Side-chain chemistry of a minibinder for a CheW-like domain

The site on this bacterial CheW-like domain-containing protein poses a mixed chemical problem. Its strands and neighboring helices present hydrophobic side chains among charged ones, along with backbone groups available for hydrogen bonding. A binder must cover this surface while compensating for the water it displaces from polar groups.

The target sequence is: MDNNALKDVFAKQQKQNVGEELHSDSEHIVQLIGFVVGTEEFAVPILNVKEIIKPIDFTRVPGTPNYVMGVFNLRGNVYPLINLRMKFGIPQTKQDKDTRYLVVNHNDEIAGFVIDKLTEAIRIDENQIDPIPDTFNEQENLLYGIAKQGDRLTTILRVDNLLKRNF

The starting design, a helical minibinder of 78 residues, is: GRHEIEEMIERLINEVIRAGNYFGPPAADPLDDFANQLLEIFKLAKAARPEELPGVRQMVLNVKREVDAYVAELEAAQ

The predicted pose of the binder on its target:
């Protein structure tokens, strides 16, 4: 899987922006929600975020990859809950007051991601995103690129690959 | 236009996230609710036809008023 899913999201943002006249640079602006997992800052497009919730109970599902904690019920709909620390190989830690489930949607695939803390909405020109070279395994190519704002580096995730099921 | 509305939403999301992080629980719970409202309004702004944008702008201003009032209450209680 390549970067096409994120480029498709950015292209949809740009097409919607073309209907407005007065902002030449905004045709390439992308909007992200930033968050922390471990010591690293990550982000996903705002348009992929369905909801931010505090941790709720989940039910374990046998036969899933280790990074799938189970499923949770959000207002009658059942979604997988994914442990991002485990997916990124980051040591586990106790949840605290800042822990959230980031509920993400791409092409009607929906999952909750456990994050350590929200940081901020990020507005950045797409040309300021440095692409990350393909990983060694295309199925696990979870990283799209690096956004730099001053001294801050934020890793933008490939949402389609994050939602990809192995069960 | 749409660009200005999106910038308003992003700035307000940042205000809400920063306030939630600063004040913590239990104050953070209503701030999370504001964040989710703003995410929905952002999606509406992206999908809105130009004639619908004044209504979306008003939705943002209404949430801003509520957020500003709530944060002021939190600050006064410190």
């Amino acid at each position: 899987m390549d970067n096409n899913a994120l480029k498709d999201v950015f292209a949809k943002q740009q097409k919607q922006n073309v209907g407005e006249e007065l902002h030449s640079d905004s045709e390439h602006i992308v909007q992200l929600i930033g968050f922390v997992v471990g010591t690293e800052e990550f982000a996903v497009p705002i348009l992929n975020v369905k909801e931010i919730i505090k941790p709720i109970d989940f039910t374990r599902v046998p036969g899933t990859p280790n990074y799938v904690m189970g499923v949770f019920n959000l207002r009658g709909n059942v979604y997988p809950l994914i442990n991002l620390r485990m997916k990124f190989g980051i040591p586990q830690t106790k949840q605290d007051k800042d822990t959230r489930y980031l509920v993400v949607n791409h092409n009607d695939e929906i999952a909750g991601f456990v994050i350590d803390k929200l940081t901020e909405a990020i507005r950045i020109d797409e040309n300021q995103i440095d692409p990350i070279p393909d990983t060694f395994n295309e199925q696990e190519n979870l990283l799209y690129g690096i956004a730099k704002q001053g001294d801050r580096l934020t890793t933008i995730l490939r949402v389609d690959n994050l939602l990809k099921r192995n069960f | 236009g749409r660009h200005e509305i999106e910038e308003m939403i992003e700035r307000l999301i940042n205000e809400v996230i920063r306030a939630g992080n600063y004040f913590g629980p239990p104050a953070a719970d209503p701030l999370d609710d504001f964040a989710n409202q703003l995410l929905e309004i952002f999606k509406l702004a992206k999908a809105a036809r130009p004639e619908e944008l004044p209504g979306v702008r008003q939705m943002v201003l209404n949430v801003k008023r509520e957020v500003d009032a709530y944060v002021a209450e939190l600050e006064a209680a410190q």

The binder meets the target mainly through its first two helices. Each candidate is made from the running best and compared with it. All structures and binding effects here are computed, and only experiments could confirm them.

The first candidate, E6K in helix 1, gives a large predicted gain. Binder Glu6 only grazes target Asn17 and Gln31, whereas lysine hydrogen-bonds to the backbone of target Gln13 and, through its own backbone, to Gln31. These bonds plausibly outweigh the loss of a salt bridge between binder Glu10 and target Arg123. E6K is carried forward.

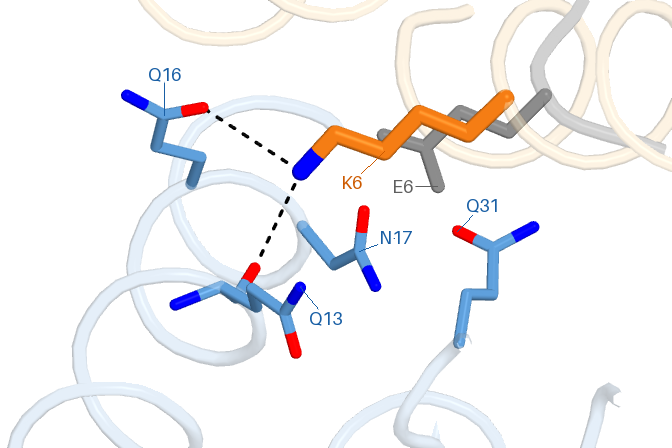
E6K is shown with the old side chain in gray, the new one in orange, and target Gln13, Gln16, Asn17 and Gln31 in blue. Throughout, dashed lines are the polar contacts of just the one model drawn; the text follows the consensus of the predictions, so the two can differ.

L39V, in helix 2, leaves predicted binding about unchanged. Leucine rests against target Ile33, Val49 and Ile52; the shorter valine keeps Val49 and meets Ile46, while binder Lys43 gains contact with target Leu47. One set of hydrophobic contacts seems to substitute for another. Leu39 stays.

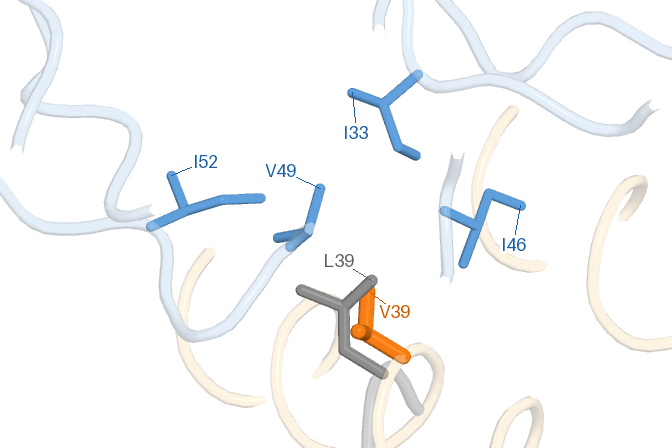
L39V is shown beside target Ile33, Ile46, Val49 and Ile52.

Together, N14I and N36D are predicted to impair binding severely. In the running best, binder Asn14 on helix 1 hydrogen-bonds to the backbone of target Ala121, and binder Asn36 on helix 2 to that of target Ile52. The candidate cannot be placed reliably on the target. Neither new side chain normally donates a hydrogen bond, which may matter, but their effects cannot be separated. Both are dropped.

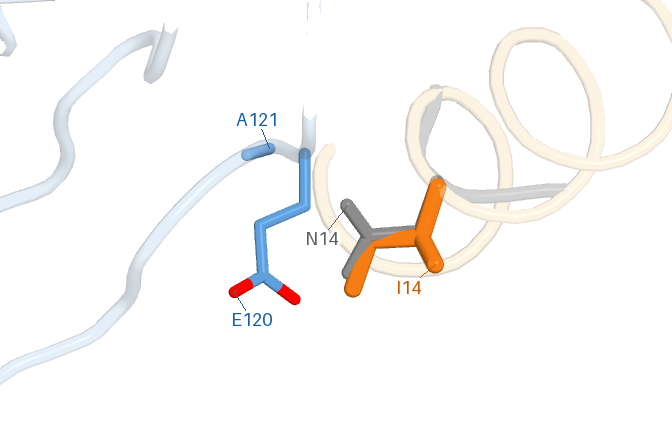
N14I is laid onto the earlier pose beside target Glu120 and Ala121.

Combining K6R with K43N is computed to be roughly neutral. Arginine keeps the bonds of binder Lys6 and adds hydrogen bonds to target Gln16 and Asn17. On helix 2, the shorter Asn43 loses the bond that Lys43 makes to the backbone of target Val49. The changes may offset each other, or both may be minor. Neither is kept.

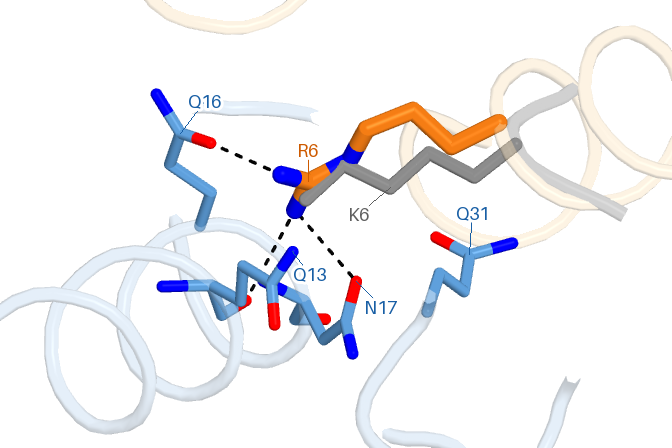
K6R appears with target Gln13, Gln16, Asn17 and Gln31.

N36H brings a large predicted loss. Binder Asn36 lies against target Glu51 while bonding to the Ile52 backbone, and with histidine no dependable bound arrangement emerges. A backbone partner sets tight limits on distance and angle, which a bulkier ring probably cannot meet. Asn36 is retained.

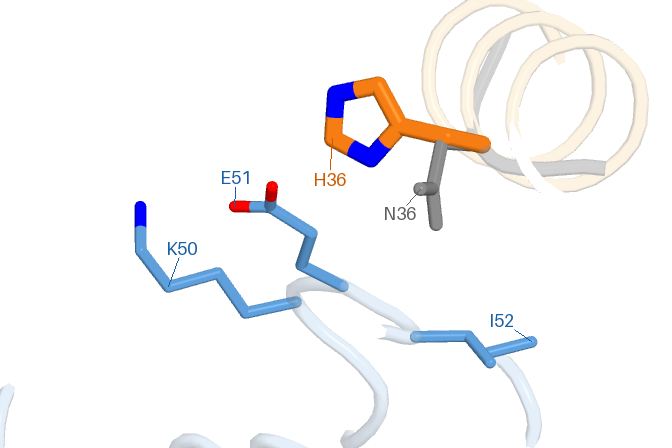
N36H is overlaid on the earlier pose near target Lys50, Glu51 and Ile52.

The predicted effect of F42R, in helix 2, is strongly negative. Binder Phe42 covers target Gln31, Ile46 and Leu47, and the candidate's position on the target is uncertain. The likely cost is putting a charge, which must shed water, over a largely hydrophobic patch. Phe42 remains.

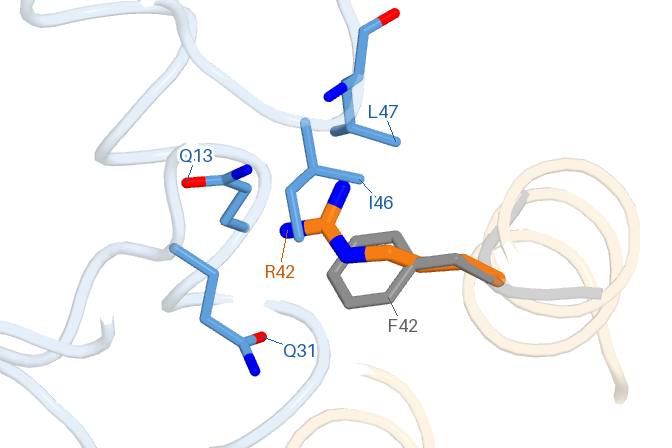
F42R is laid onto the earlier pose among target Gln13, Gln31, Ile46 and Leu47.

R2N with N21I, at opposite ends of helix 1, is computed to be highly unfavorable. Binder Arg2 engages target Gln16 and Glu20, while binder Asn21 touches target Lys117 and hydrogen-bonds to the Leu118 backbone. An isoleucine side chain cannot make that bond, but with paired mutations and no trustworthy model of the complex, the cause stays open. Neither is adopted.

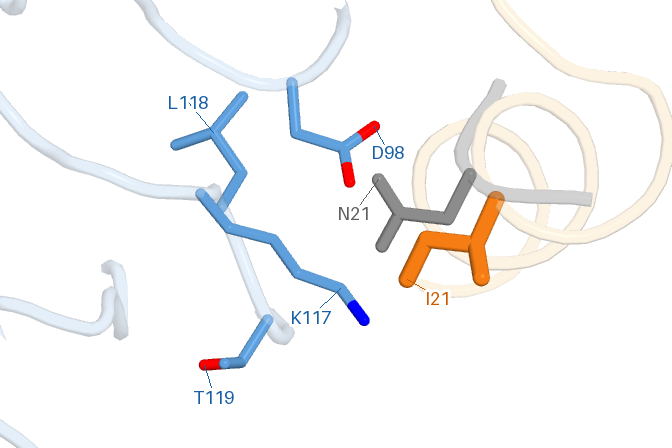
N21I is superimposed on the earlier pose with target Asp98, Lys117, Leu118 and Thr119.

L53H, in helix 3, is predicted to impair binding. Leucine leans on target Glu20, whereas histidine finds no lasting partner on the target. The binder also shifts, and its His3 loses a hydrogen bond to target Arg123. Leu53 may therefore help seat the helical bundle, and it is kept.

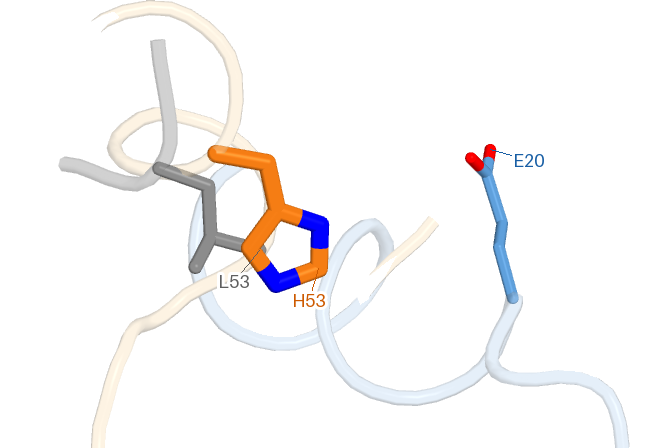
L53H is shown next to target Glu20.

For N21R, the result is a large predicted loss. Arginine preserves the hydrogen bond to the backbone of target Leu118, gives up contact with Lys117, and bonds through its own backbone to target Lys97. These contacts do not explain so large a drop, although a long, positive side chain near the target's lysines could be repelled. Asn21 stays.

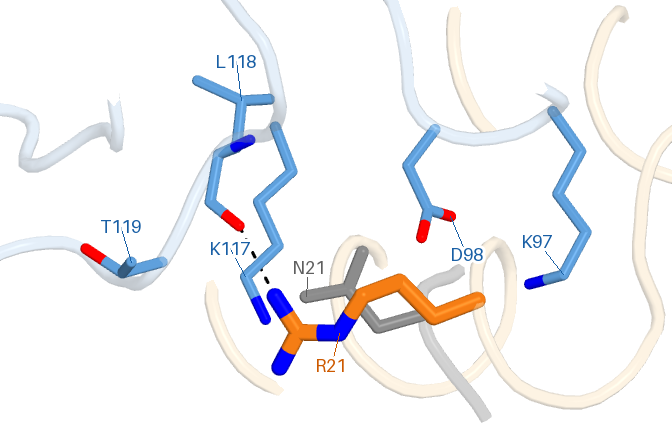
N21R is drawn with target Lys97, Asp98, Lys117, Leu118 and Thr119.

E7I in helix 1 and K46D in helix 2 are together predicted to improve binding. Ile7 settles against target Arg123, which Glu7 only brushes. Asp46 keeps the lysine's contact with target Leu47 but loses that with Gln16. Elsewhere, binder Glu10 regains its salt bridge to target Arg123 and hydrogen-bonds to Gln31, although binder His3 loses its bond to Arg123 and binder Arg11 brings a like charge near it. The rearrangement appears beneficial on balance, with neither mutation separately creditable. Both join the running best.

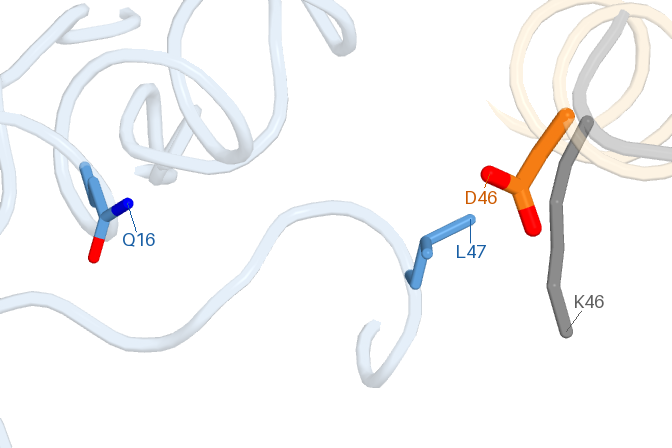
K46D is shown with target Gln16 and Leu47.

N14W makes little predicted difference. Tryptophan gives up the asparagine's hydrogen bond to the backbone of target Ala121, but stays against Glu120 and forms a hydrogen bond there instead. The exchange appears about even, and the running best is unchanged.

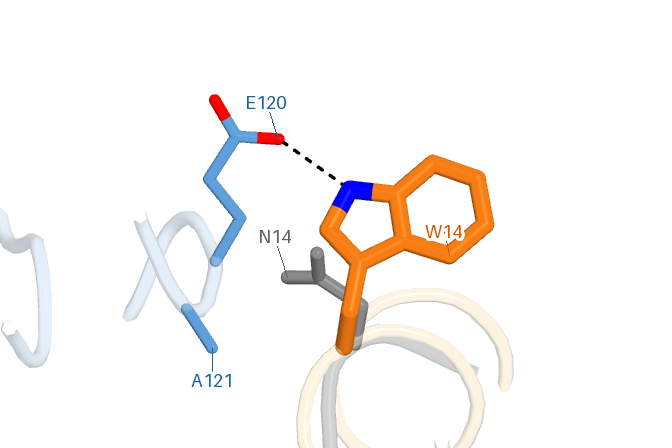
N14W appears beside target Glu120 and Ala121.

Pairing I17Y with L39K has a strongly negative predicted effect. On helix 1, Tyr17 keeps the isoleucine's contacts with target Leu118 and Glu120 but loses Thr119. Nearby, binder Asn21 loses its hold on target Lys117 and Leu118, and binder Asn14 no longer rests on Glu120. Lys39 meets the same hydrophobic target residues as leucine. The larger ring may displace helix 1, and burying lysine may be costly, but neither effect is isolated. Both mutations are discarded.

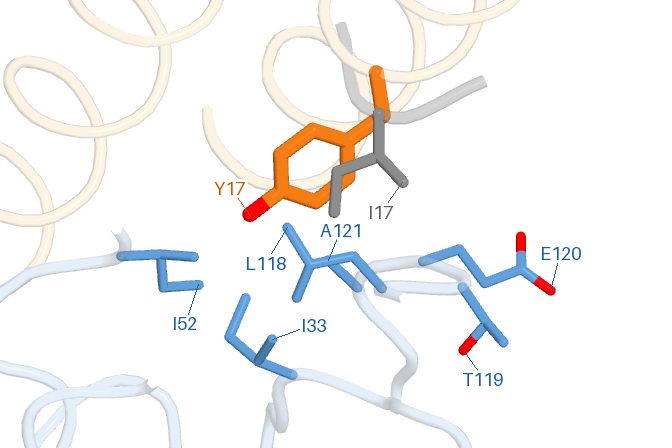
I17Y is shown among target Ile33, Ile52, Leu118, Thr119, Glu120 and Ala121.

N14T is computed to be favorable. Like asparagine, threonine touches target Glu120 and hydrogen-bonds to the Ala121 backbone, though it no longer lies against Ala121. Binder Asn36 also gains close contact with target Ile52. The compact side chain may let the helices sit more snugly, but these small differences explain the gain only partly. N14T is carried forward.

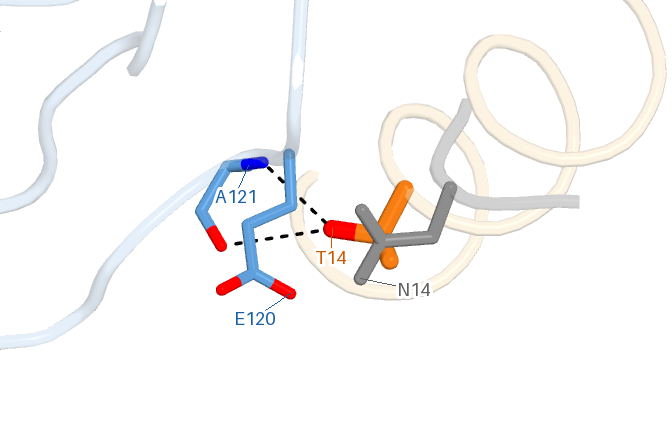
N14T is drawn next to target Glu120 and Ala121.

R2S together with E40R leaves computed binding much the same. Serine loses the contacts of binder Arg2 with target Gln16 and Glu20, including a salt bridge to the latter. On helix 2, Glu40 scarcely reaches target Lys50, and Arg40 makes no consistent contact. The Arg2 salt bridge thus seems dispensable, at least in this pairing. Neither mutation is retained.

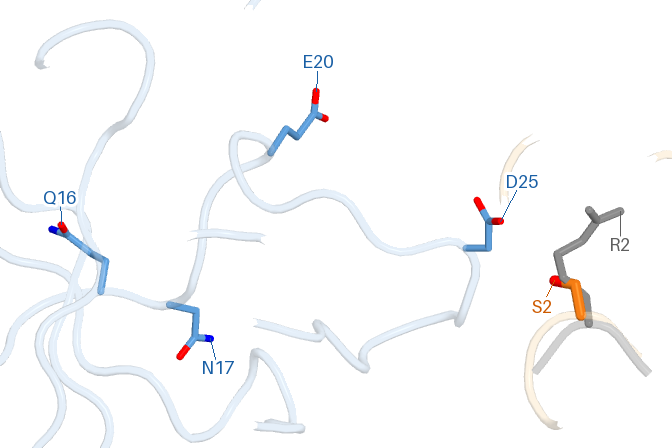
R2S is shown near target Gln16, Asn17, Glu20 and Asp25.

With N21H, the predicted effect is about neutral. Histidine keeps both the contact with target Lys117 and the bond to the Leu118 backbone, and adds a hydrogen bond to target Asp98. It seems to fill the asparagine's role, with no evident benefit from the extra bond. Asn21 remains.

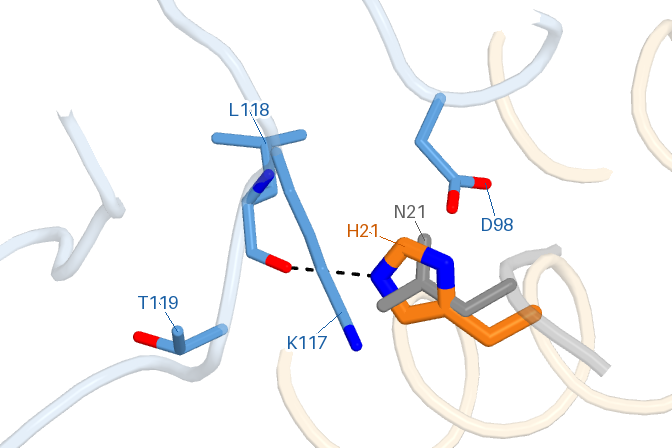
N21H appears with target Asp98, Lys117, Leu118 and Thr119.

The best design overall carries E6K, E7I, N14T and K46D, with a large predicted gain over the start and a confidently modelled interface. Its sequence is: GRHEIKIMIERLITEVIRAGNYFGPPAADPLDDFANQLLEIFKLADAARPEELPGVRQMVLNVKREVDAYVAELEAAQ

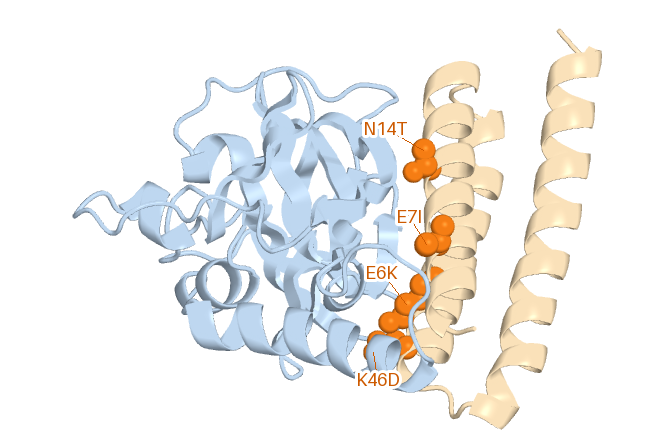
The final complex is shown with the target in pale blue, the binder in pale orange, and side chains that differ from the start as orange spheres.

The predictions favor a binder that combines hydrogen bonds to the target's backbone with hydrophobic cover. Binder Thr14, Asn21 and Asn36 bond to the backbones of target Ala121, Leu118 and Ile52, respectively. Position 14 does best with threonine but accepts tryptophan about as well as asparagine. Position 21 accepts asparagine or histidine, and position 36 favors asparagine. For hydrophobic cover, the predictions favor binder Phe42 over target Ile46 and Leu47, and leucine or valine at position 39, with Ile17 retained along target Leu118 to Glu120.

Around this core, they favor lysine over glutamate at binder position 6, with arginine a plausible alternative, and Ile7 paired with Asp46. In the final model, binder Asp46 forms a salt bridge with target Lys12, as does binder Glu10 with target Arg123. The predictions argue against arginine at 21 or 42 and histidine at 36 or 53. They also disfavor N14I with N36D, R2N with N21I, and I17Y with L39K, though only as pairs.